The site on this riboflavin kinase from the Parcubacteria group posed a problem of mixed charge: acidic loops lay beside a helical stretch bearing both acidic and basic side chains, with small nonpolar patches among them. The binder was an antibody Fv. Every structure and every effect on binding was computed, with effects judged from how a prediction model scored the interface, and nothing was measured.

Target sequence: MHKIVKGVVQKGKGYAGTLGFPTVNIPLADDISGIFAARVTVKEGEAPYMAAVFADPKRKILEAHILDFEDDLVGQEIGIELFEKIRETEKFESEDDLRAAIAEDIKKVRRKL

Starting Fv: VH: QVQLQESGPGLVAPSQSLSITCTVSGFPLRRQRLNWVRQPPGKGLEWLGMIRSNGKTNYNSALKSRLSISKDNSKSQVFLKMNSLHTDDTARYYCARETEVHPDYWGQGTTLTVSS VL: DIVLTQSPASLSASVGETVTITCRASGNIKMQIAWYQQKQGKSPQLLVYYGKVLMDGVPSRFSGSGSGTQYSLKINSLQPEDFGSYYCQHYDNKKSTFGGGTKLEIK

Computed backbone of the complex, before any changes:
């Protein structure tokens, strides 16, 4: 599935950011759910970044951890191309288990570079 | 292929300054963090500092006053400078690419001997 | 700053044995720990990060575990190629530190 979502990065901290994985959030109008490998276009004409993206239809957002990226994007429009579902969403017993799962997602995304 | 190669003076007198260059290839330096780590002969690893994709730096607190890390993205080079050398600074010096927040690709290192 | 106390400093074991190396942090590091192997004369190689995520190509006989302030690297069915030094590393977004190392010698 290839889906491109454009949106303005919202102010606020994503849940994964509280676990040590900084994220940006943009609105999602679709019912897409799960964890995806994605490409993020920050500035037109530049090579995209890879990202691990949580598509959350309940909160109506895409929550993206952009690999190898350090700049503040709040208020800026970005494009997110979801190109591969890595897994369904899961509930975890502890934050450490969730951190490990996110780290595995990032590892899978990096393999696609 | 990701490659990192350190080059430096080999031998330096005490009180002088060190300059080591890390030349990288196989990845865009402008988008990656780079770390410097040293290892005295027969001893463990010591993190020295890092330079971020945006050029900001962080240093080992104990060495901060003597260290400077900079880079030239167009030349794919990162530079380590250290002032006021002591014989205790004798070590193998490594540069390493950081994936997320930990080094994943290391150069072979270059040896610095500080001796009068 | 976080201090890592790694033990033991040296360890001798036979091929086929299971060994465990520990790393104790001076504060809760929330799984922000990695493990490296260094063969004599070579650069360190990353084995494990985020406490228990194995790097590609690392044999499954290596495993990381722990939480809070105490972490371990376990090597099951020790092989001759596992000889060398091992280091834990704590990292956060600003700074990094290494443990003192463990020299693993094969009998």
């Amino acid at each position: 599935m290839h889906k491109i979502v454009k949106g303005v990065v919202q102010k606020g901290k994503g849940y994964a950011g509280t676990l040590g994985f900084p994220t940006v959030n943009i609105p999602l109008a679709d019912d897409i759910s799960g964890i995806f490998a994605a490409r993020v276009t920050v500035k037109e004409g530049e090579a995209p970044y890879m990202a691990a993206v949580f598509a959350d239809p309940k909160r109506k957002i895409l929550e993206a951890h952009i690999l190898d990226f350090e700049d503040d994007l709040v208020g800026q429009e970005i494009g997110i191309e979801l190109f591969e579902k890595i897994r369904e969403t899961e509930k975890f017993e502890s934050e450490d288990d969730l951190r490990a799962a996110i780290a595995e997602d990032i590892k899978k995304v990096r393999r696609k570079l | 292929q990701v490659q990192l190669q350190e080059s430096g003076p080999g031998l330096v007198a005490p009180s002088q300054s060190l300059s080591i260059t890390c030349t990288v290839s196989g990845f865009p330096l402008r988008r990656q963090r780079l770390n410097w780590v040293r290892q005295p002969p027969g001893k463990g690893l010591e993190w020295l500092g890092m330079i971020r994709s945006n050029g900001k730096t962080n240093y080992n607190s104990a060495l901060k006053s003597r260290l400077s890390i900079s880079k030239d993205n167009s030349k794919s080079q990162v530079f380590l400078k250290m002032n006021s050398l002591h014989t205790d600074d004798t070590a193998r010096y490594y540069c390493a690419r950081e994936t997320e927040v930990h080094p994943d690709y290391w150069g072979q290192g270059t040896t610095l001997t500080v001796s009068s | 700053d976080i201090v890592l106390t790694q033990s033991p400093a040296s360890l001798s074991a036979s091929v086929g044995e299971t060994v465990t190396i520990t790393c104790r942090a001076s504060g809760n590091i929330k799984m922000q720990i990695a493990w490296y192997q260094q063969k004599q004369g070579k650069s360190p190689q990353l084995l494990v990060y985020y406490g228990k995520v194995l790097m590609d190509g690392v044999p499954s006989r290596f495993s990381g575990s722990g939480s809070g302030t105490q972490y371990s690297l376990k090597i099951n069915s020790l092989q001759p190629e596992d000889f060398g030094s091992y280091y834990c590393q704590h990292y956060d977004n600003k700074k990094s530190t290494f443990g003192g190392g463990t020299k693993l010698e094969i009998k």

Binder residues are marked HC (heavy chain) or LC (light chain) and numbered sequentially along each chain; unmarked residues belong to the target. Each mutant was built on, and compared with, the running best, initially the starting Fv.

The first mutant combined HC p.Arg31Ile and HC p.Arg33Thr. HC Arg31 had hydrogen-bonded to the backbone of Ala47 and Pro48 and rested against Tyr49, while HC Arg33 had formed a salt bridge with Glu70. Predicted affinity decreased sharply. No reliable complex emerged, possibly because neither shorter, neutral side chain could replace these polar contacts.

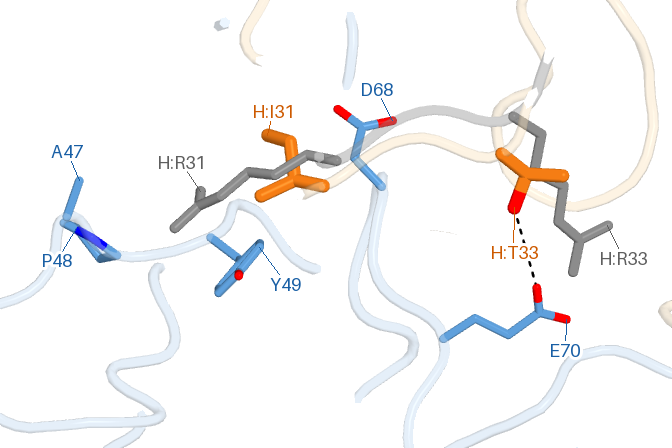
HC p.Arg31Ile and p.Arg33Thr near target Ala47, Tyr49 and Glu70, with old side chains gray, new ones orange and target residues blue. These views use one predicted model apiece and draw its polar contacts as dashes; some don't hold up in repeat predictions, and the text doesn't count them.

LC p.Tyr49Phe altered a framework residue that grazed Ala103 and Lys107, and LC p.Val53Glu one that lay against Glu104. The mutant was far inferior by the score. Its placement was uncertain, although repulsion between the new carboxylate and Glu104 was a plausible cause.

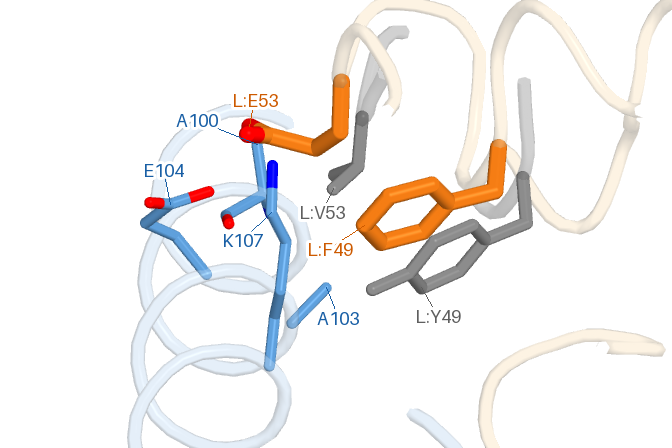
LC p.Val53Glu and p.Tyr49Phe near target Ala103, Glu104 and Lys107.

HC p.Arg31Ser, at the contact with Ala47, Pro48 and Tyr49, was paired with LC p.Lys30Arg, where lysine had touched the like-charged Arg99. The modelled interaction became much weaker. The pose was unresolved; serine was probably too short to reach the backbone as arginine had.

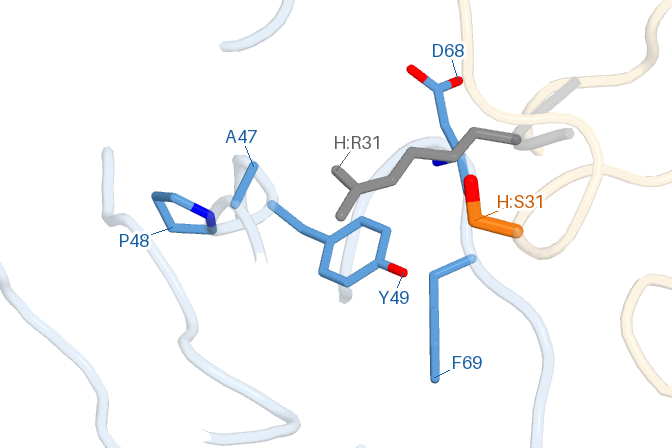
HC p.Arg31Ser near target Ala47, Pro48 and Tyr49.

LC p.Gln32Arg replaced a residue without a steady partner, and LC p.Lys52Arg one that paired with Asp97 and touched Ala100. Predicted affinity increased, making this the running best. LC Arg32 hydrogen-bonded to the Gly20 backbone, while LC Arg52 kept both contacts and also packed against Asp97. Arginine's reach and broad guanidinium group may have helped at either position.

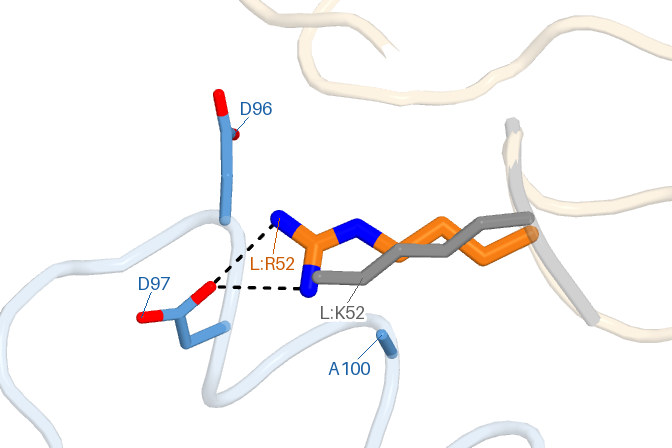
LC p.Lys52Arg near target Asp97 and Ala100.

Next came LC p.Met31Arg and LC p.Leu54Asp. The methionine had leaned on Asp96, and the leucine had hydrogen-bonded through its backbone to Lys107. This mutant proved far inferior by the score and could not be placed reliably. An added positive charge near Arg99, or loss of the leucine's support for its loop, might have been responsible.

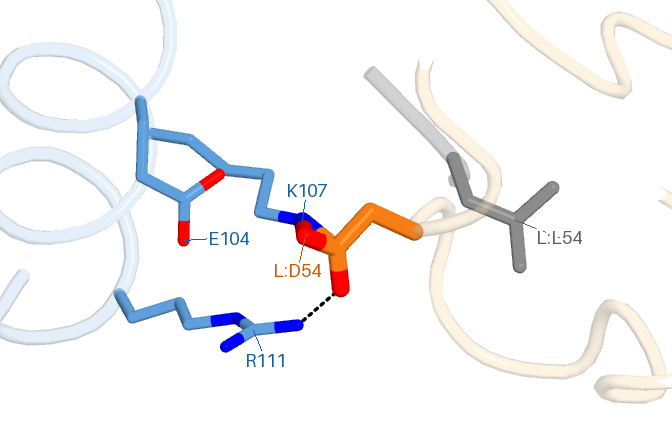
LC p.Leu54Asp near target Glu104, Lys107 and Arg111.

HC p.Arg31Gln changed the residue then contacting the Ala47 backbone and Tyr49, while LC p.Asp56Glu lengthened an acid bridging Lys107 and Arg111. Predicted affinity decreased steeply, leaving no dependable pose. Glutamine may have lacked the necessary reach or charge, or glutamate may have fitted the basic pair poorly.

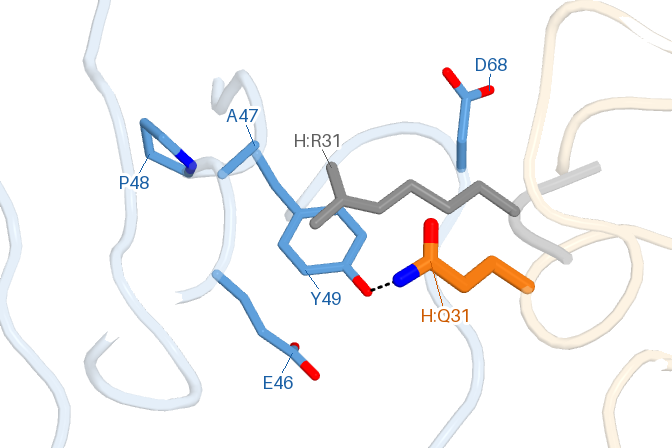
HC p.Arg31Gln near target Ala47, Pro48 and Tyr49.

HC p.Gln32His and HC p.Ser53Asn replaced hydrogen-bonding partners of Asp68 and Glu70, respectively. The modelled interaction was essentially unchanged, and the running best stood. Histidine retained the Asp68 bond, while asparagine bonded to the Asp68 backbone and lay against Glu70, apparently an even exchange of polar contacts.

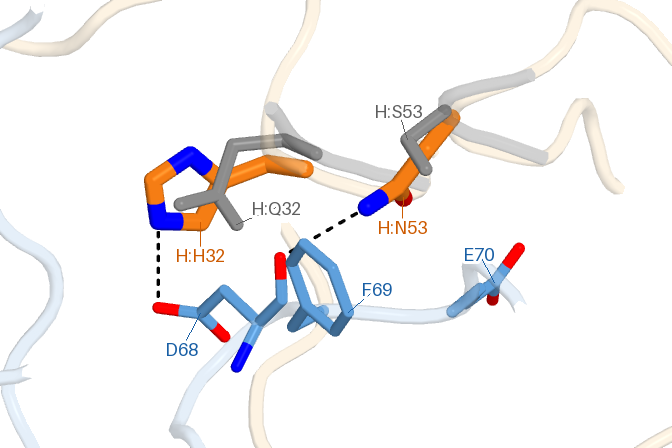
HC p.Ser53Asn and p.Gln32His near target Asp68 and Glu70.

HC p.Arg31Ile and LC p.Tyr49Phe were then tested together, at residues that had engaged Ala47 and Tyr49 and brushed Lys107, respectively. By the score, the combination was greatly inferior. Isoleucine packed against Tyr49 and Phe69 and made a main-chain bond with Glu70, and phenylalanine met Ala103, but HC Glu100 lost its hydrogen bond to His65. Nonpolar packing seemed a poor substitute for the lost polar contacts.

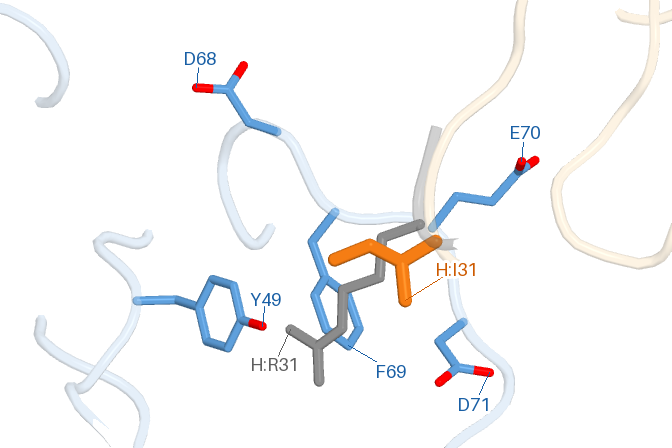
HC p.Arg31Ile near target Tyr49, Phe69 and Glu70, with the old binder laid onto the new pose.

HC p.Arg33Asn and HC p.Arg52Tyr replaced arginines that both formed salt bridges with Glu70. The modelled interaction weakened greatly. No trustworthy pose remained, perhaps because both positive charges facing this acid had been removed at once.

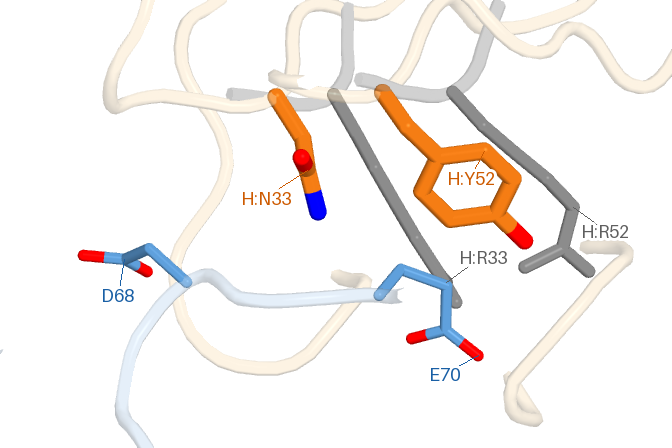
HC p.Arg52Tyr and p.Arg33Asn near target Asp68 and Glu70.

HC p.Glu100Arg and LC p.Arg52Glu each reversed a charge. The glutamate, though close to Asp68, had bonded to His65, touched Ile106 and paired with Arg110; the arginine had paired with Asp97. Predicted affinity decreased drastically. The complex was poorly defined, as might be expected if salt bridges had turned into repulsions.

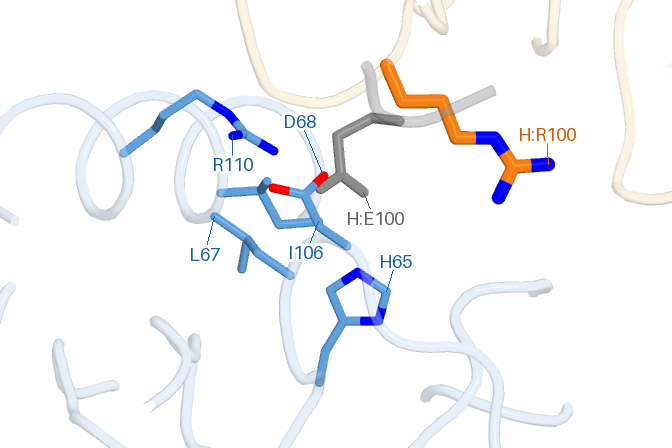
HC p.Glu100Arg, laid onto the earlier design's pose, near target His65, Asp68 and Arg110.

HC p.Ser53Arg replaced the serine bonded to Glu70, and LC p.Met31Ile the methionine resting on Asp96. The mutant was superior by the score and became the running best. HC Arg53 bonded to the Asp68 backbone and took over the Glu70 salt bridge from HC Arg52, while LC Ile31 packed against Asp96, Arg99 and Ala100. The gain could have reflected charge complementarity, fuller packing on the helix, or both.

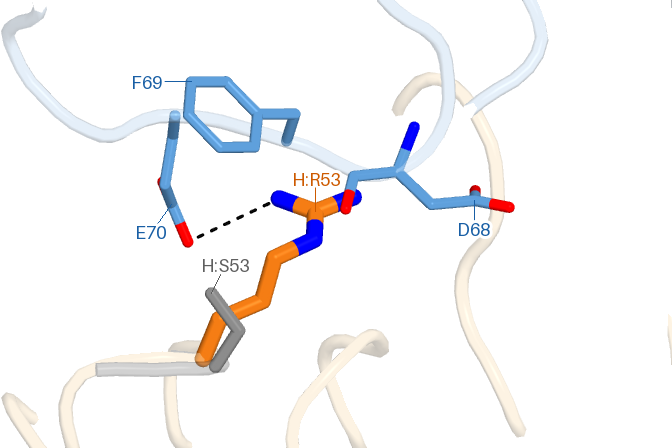
HC p.Ser53Arg near target Asp68, Phe69 and Glu70.

HC p.Thr99Glu, at a residue lying against Arg110, accompanied the reversion LC p.Arg52Lys, at the contact with Asp97 and Ala100. The modelled interaction got weaker. Yet glutamate gained a salt bridge to Arg110 and lysine preserved the existing contacts, so the contacts did not explain the decline.

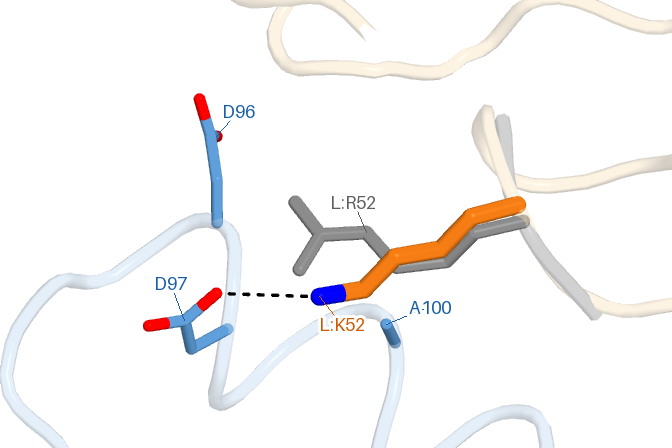
LC p.Arg52Lys near target Asp97 and Ala100.

HC p.Arg52His changed a residue that now only skimmed Glu70, and LC p.Arg52Glu changed the partner of Asp97. Predicted affinity decreased markedly, and no credible pose was obtained. As in the earlier charge reversal, an acid facing Asp97 was the likelier cause, though it was not isolated.

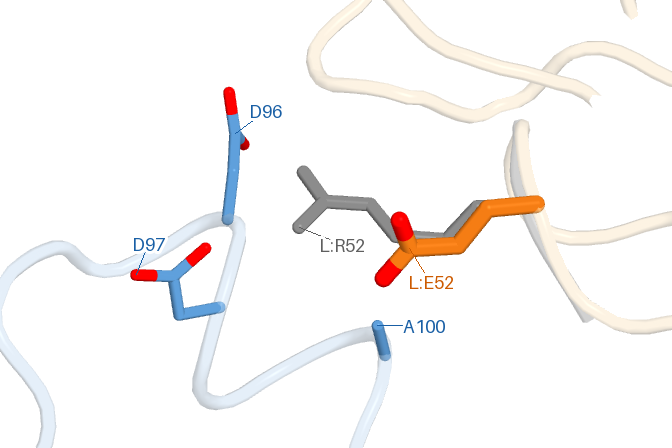
LC p.Arg52Glu, laid onto the earlier design's pose, near target Asp96 and Asp97.

HC p.Arg52Lys, at the same marginal Glu70 contact, was combined with LC p.Lys30Glu, where lysine abutted Arg99. The mutant was comparable by the score and was not retained. HC Lys52 remained peripheral, and LC Glu30 formed a salt bridge with Arg99. LC Arg32, however, now lay near Arg99, and that repulsion may have offset any benefit.

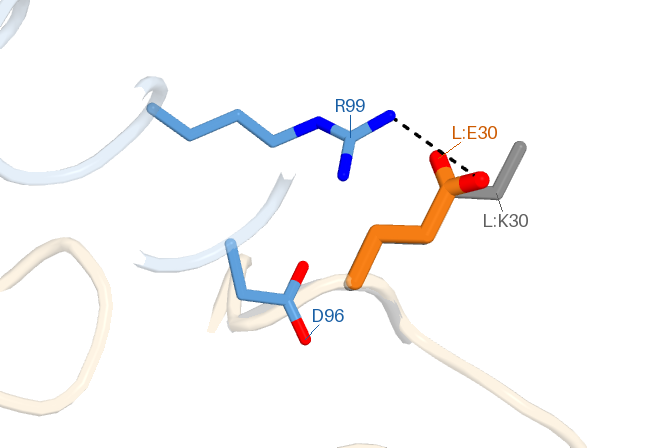
LC p.Lys30Glu near target Asp96 and Arg99.

HC p.Arg33Gly removed a side chain paired with Glu70, while LC p.Tyr49His altered the faint contact with Ala103 and Lys107. Predicted affinity held about level, so the running best was kept. Glycine made no steady contact, and histidine only brushed Ala103. HC Arg52 regained its Glu70 salt bridge as HC Arg53 lost its own, suggesting that these arginines could substitute for one another.

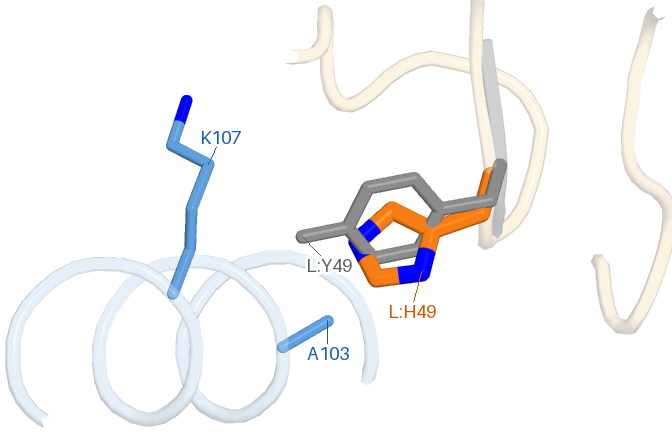
LC p.Tyr49His near target Ala103 and Lys107.

HC p.Val101Glu and LC p.Ser96Trp both concerned residues with no steady target contact. The modelled interaction grew stronger, and the mutant became the running best. Neither new side chain engaged the target, but HC Arg53 gained a salt bridge to Asp71, HC Thr99 bonded to Asp68 and HC Arg31 packed against Ala47. The effect was presumably indirect, perhaps through repositioning of the binding loops.

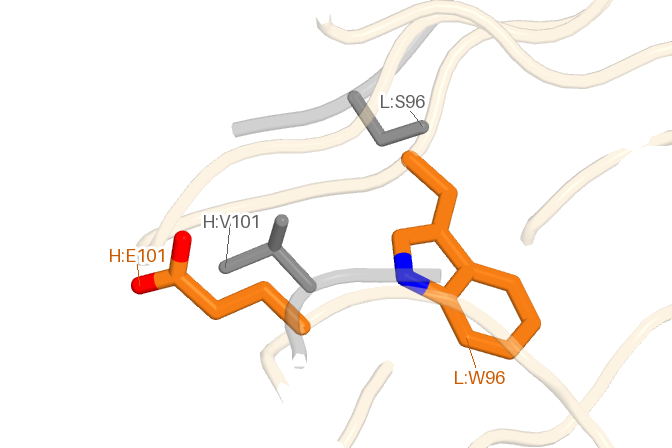
HC p.Val101Glu and LC p.Ser96Trp, with no target residue close enough to be drawn.

HC p.Asn54Lys, at a position lacking a steady partner, was tested with LC p.Lys30Glu, again opposite Arg99. The result was inferior by the score. The new residues formed salt bridges with Asp71 and Arg99, respectively, but HC Arg31 lost its packing on Ala47 and LC Val53 its packing on Ala103. Exposed ion pairs, which must compete with water, may not have repaid those losses.

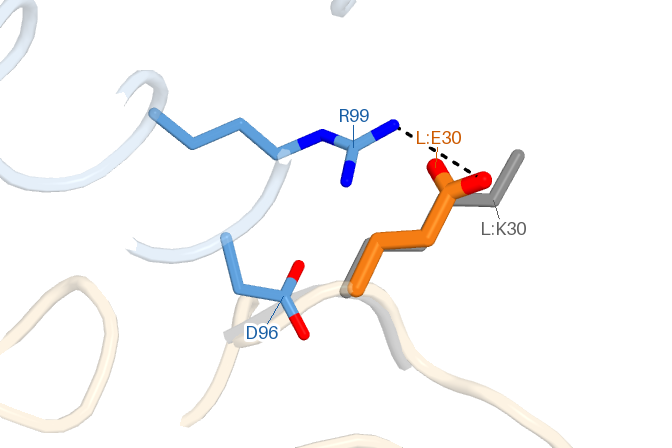
LC p.Lys30Glu near target Asp96 and Arg99.

LC p.Val53Asn and LC p.Leu54Ser replaced a valine lying against Ala103 and Glu104 and a leucine whose backbone bonded to Lys107. Predicted affinity decreased substantially. Asparagine reached the Ala100 backbone, but serine made no steady contact, and the HC bonds newly gained to Asp71 and Asp68 disappeared. These nonpolar residues had probably helped to seat the Fv on the helix.

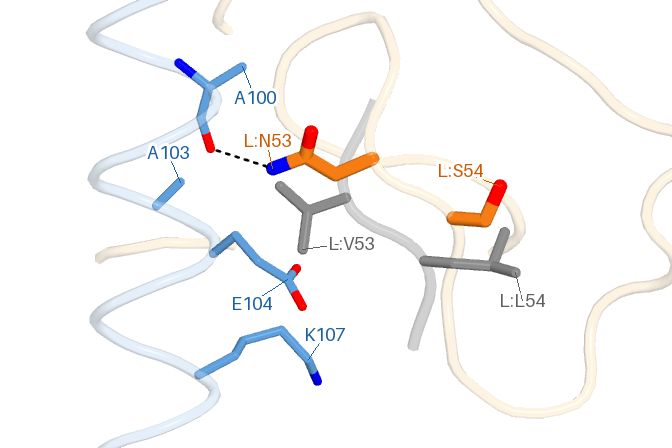
LC p.Val53Asn and p.Leu54Ser near target Ala100, Ala103, Glu104 and Lys107.

The best design overall carried HC p.Ser53Arg and p.Val101Glu with LC p.Met31Ile, p.Gln32Arg, p.Lys52Arg and p.Ser96Trp. It was far superior to the starting Fv by the score, and its interface was predicted with confidence.

Final Fv: VH: QVQLQESGPGLVAPSQSLSITCTVSGFPLRRQRLNWVRQPPGKGLEWLGMIRRNGKTNYNSALKSRLSISKDNSKSQVFLKMNSLHTDDTARYYCARETEEHPDYWGQGTTLTVSS VL: DIVLTQSPASLSASVGETVTITCRASGNIKIRIAWYQQKQGKSPQLLVYYGRVLMDGVPSRFSGSGSGTQYSLKINSLQPEDFGSYYCQHYDNKKWTFGGGTKLEIK

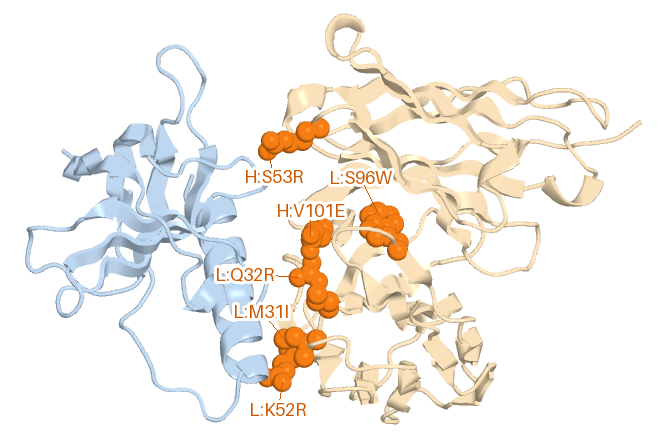
The final complex, with the target pale blue, the binder pale orange and side chains differing from the start as orange spheres.

Although paired mutations left individual contributions uncertain, the predictions favored a binder matched to each part of the site. At the loops, they favored arginine at HC 31 for the Ala47 and Pro48 backbone, and positive charge among HC 33, 52 and 53 for Glu70 and Asp71. HC Thr99 and Glu100 supplied polar partners for His65, Asp68 and Arg110. Along the helix, they favored arginine at LC 52 for Asp97, aspartate at LC 56 for Lys107 and Arg111, and nonpolar residues at LC 31, 53 and 54, with LC Tyr50 against Phe21 and Ala103. Away from the target, HC Glu101 and LC Trp96 were favored as a pair.

The changes to avoid, by these predictions, were replacing HC Arg31, removing several charges facing Glu70 at once, placing acids opposite Asp97 or Glu104, reversing the charge of HC Glu100, and making LC 53 or 54 polar. An extra salt bridge was no assurance of higher predicted affinity.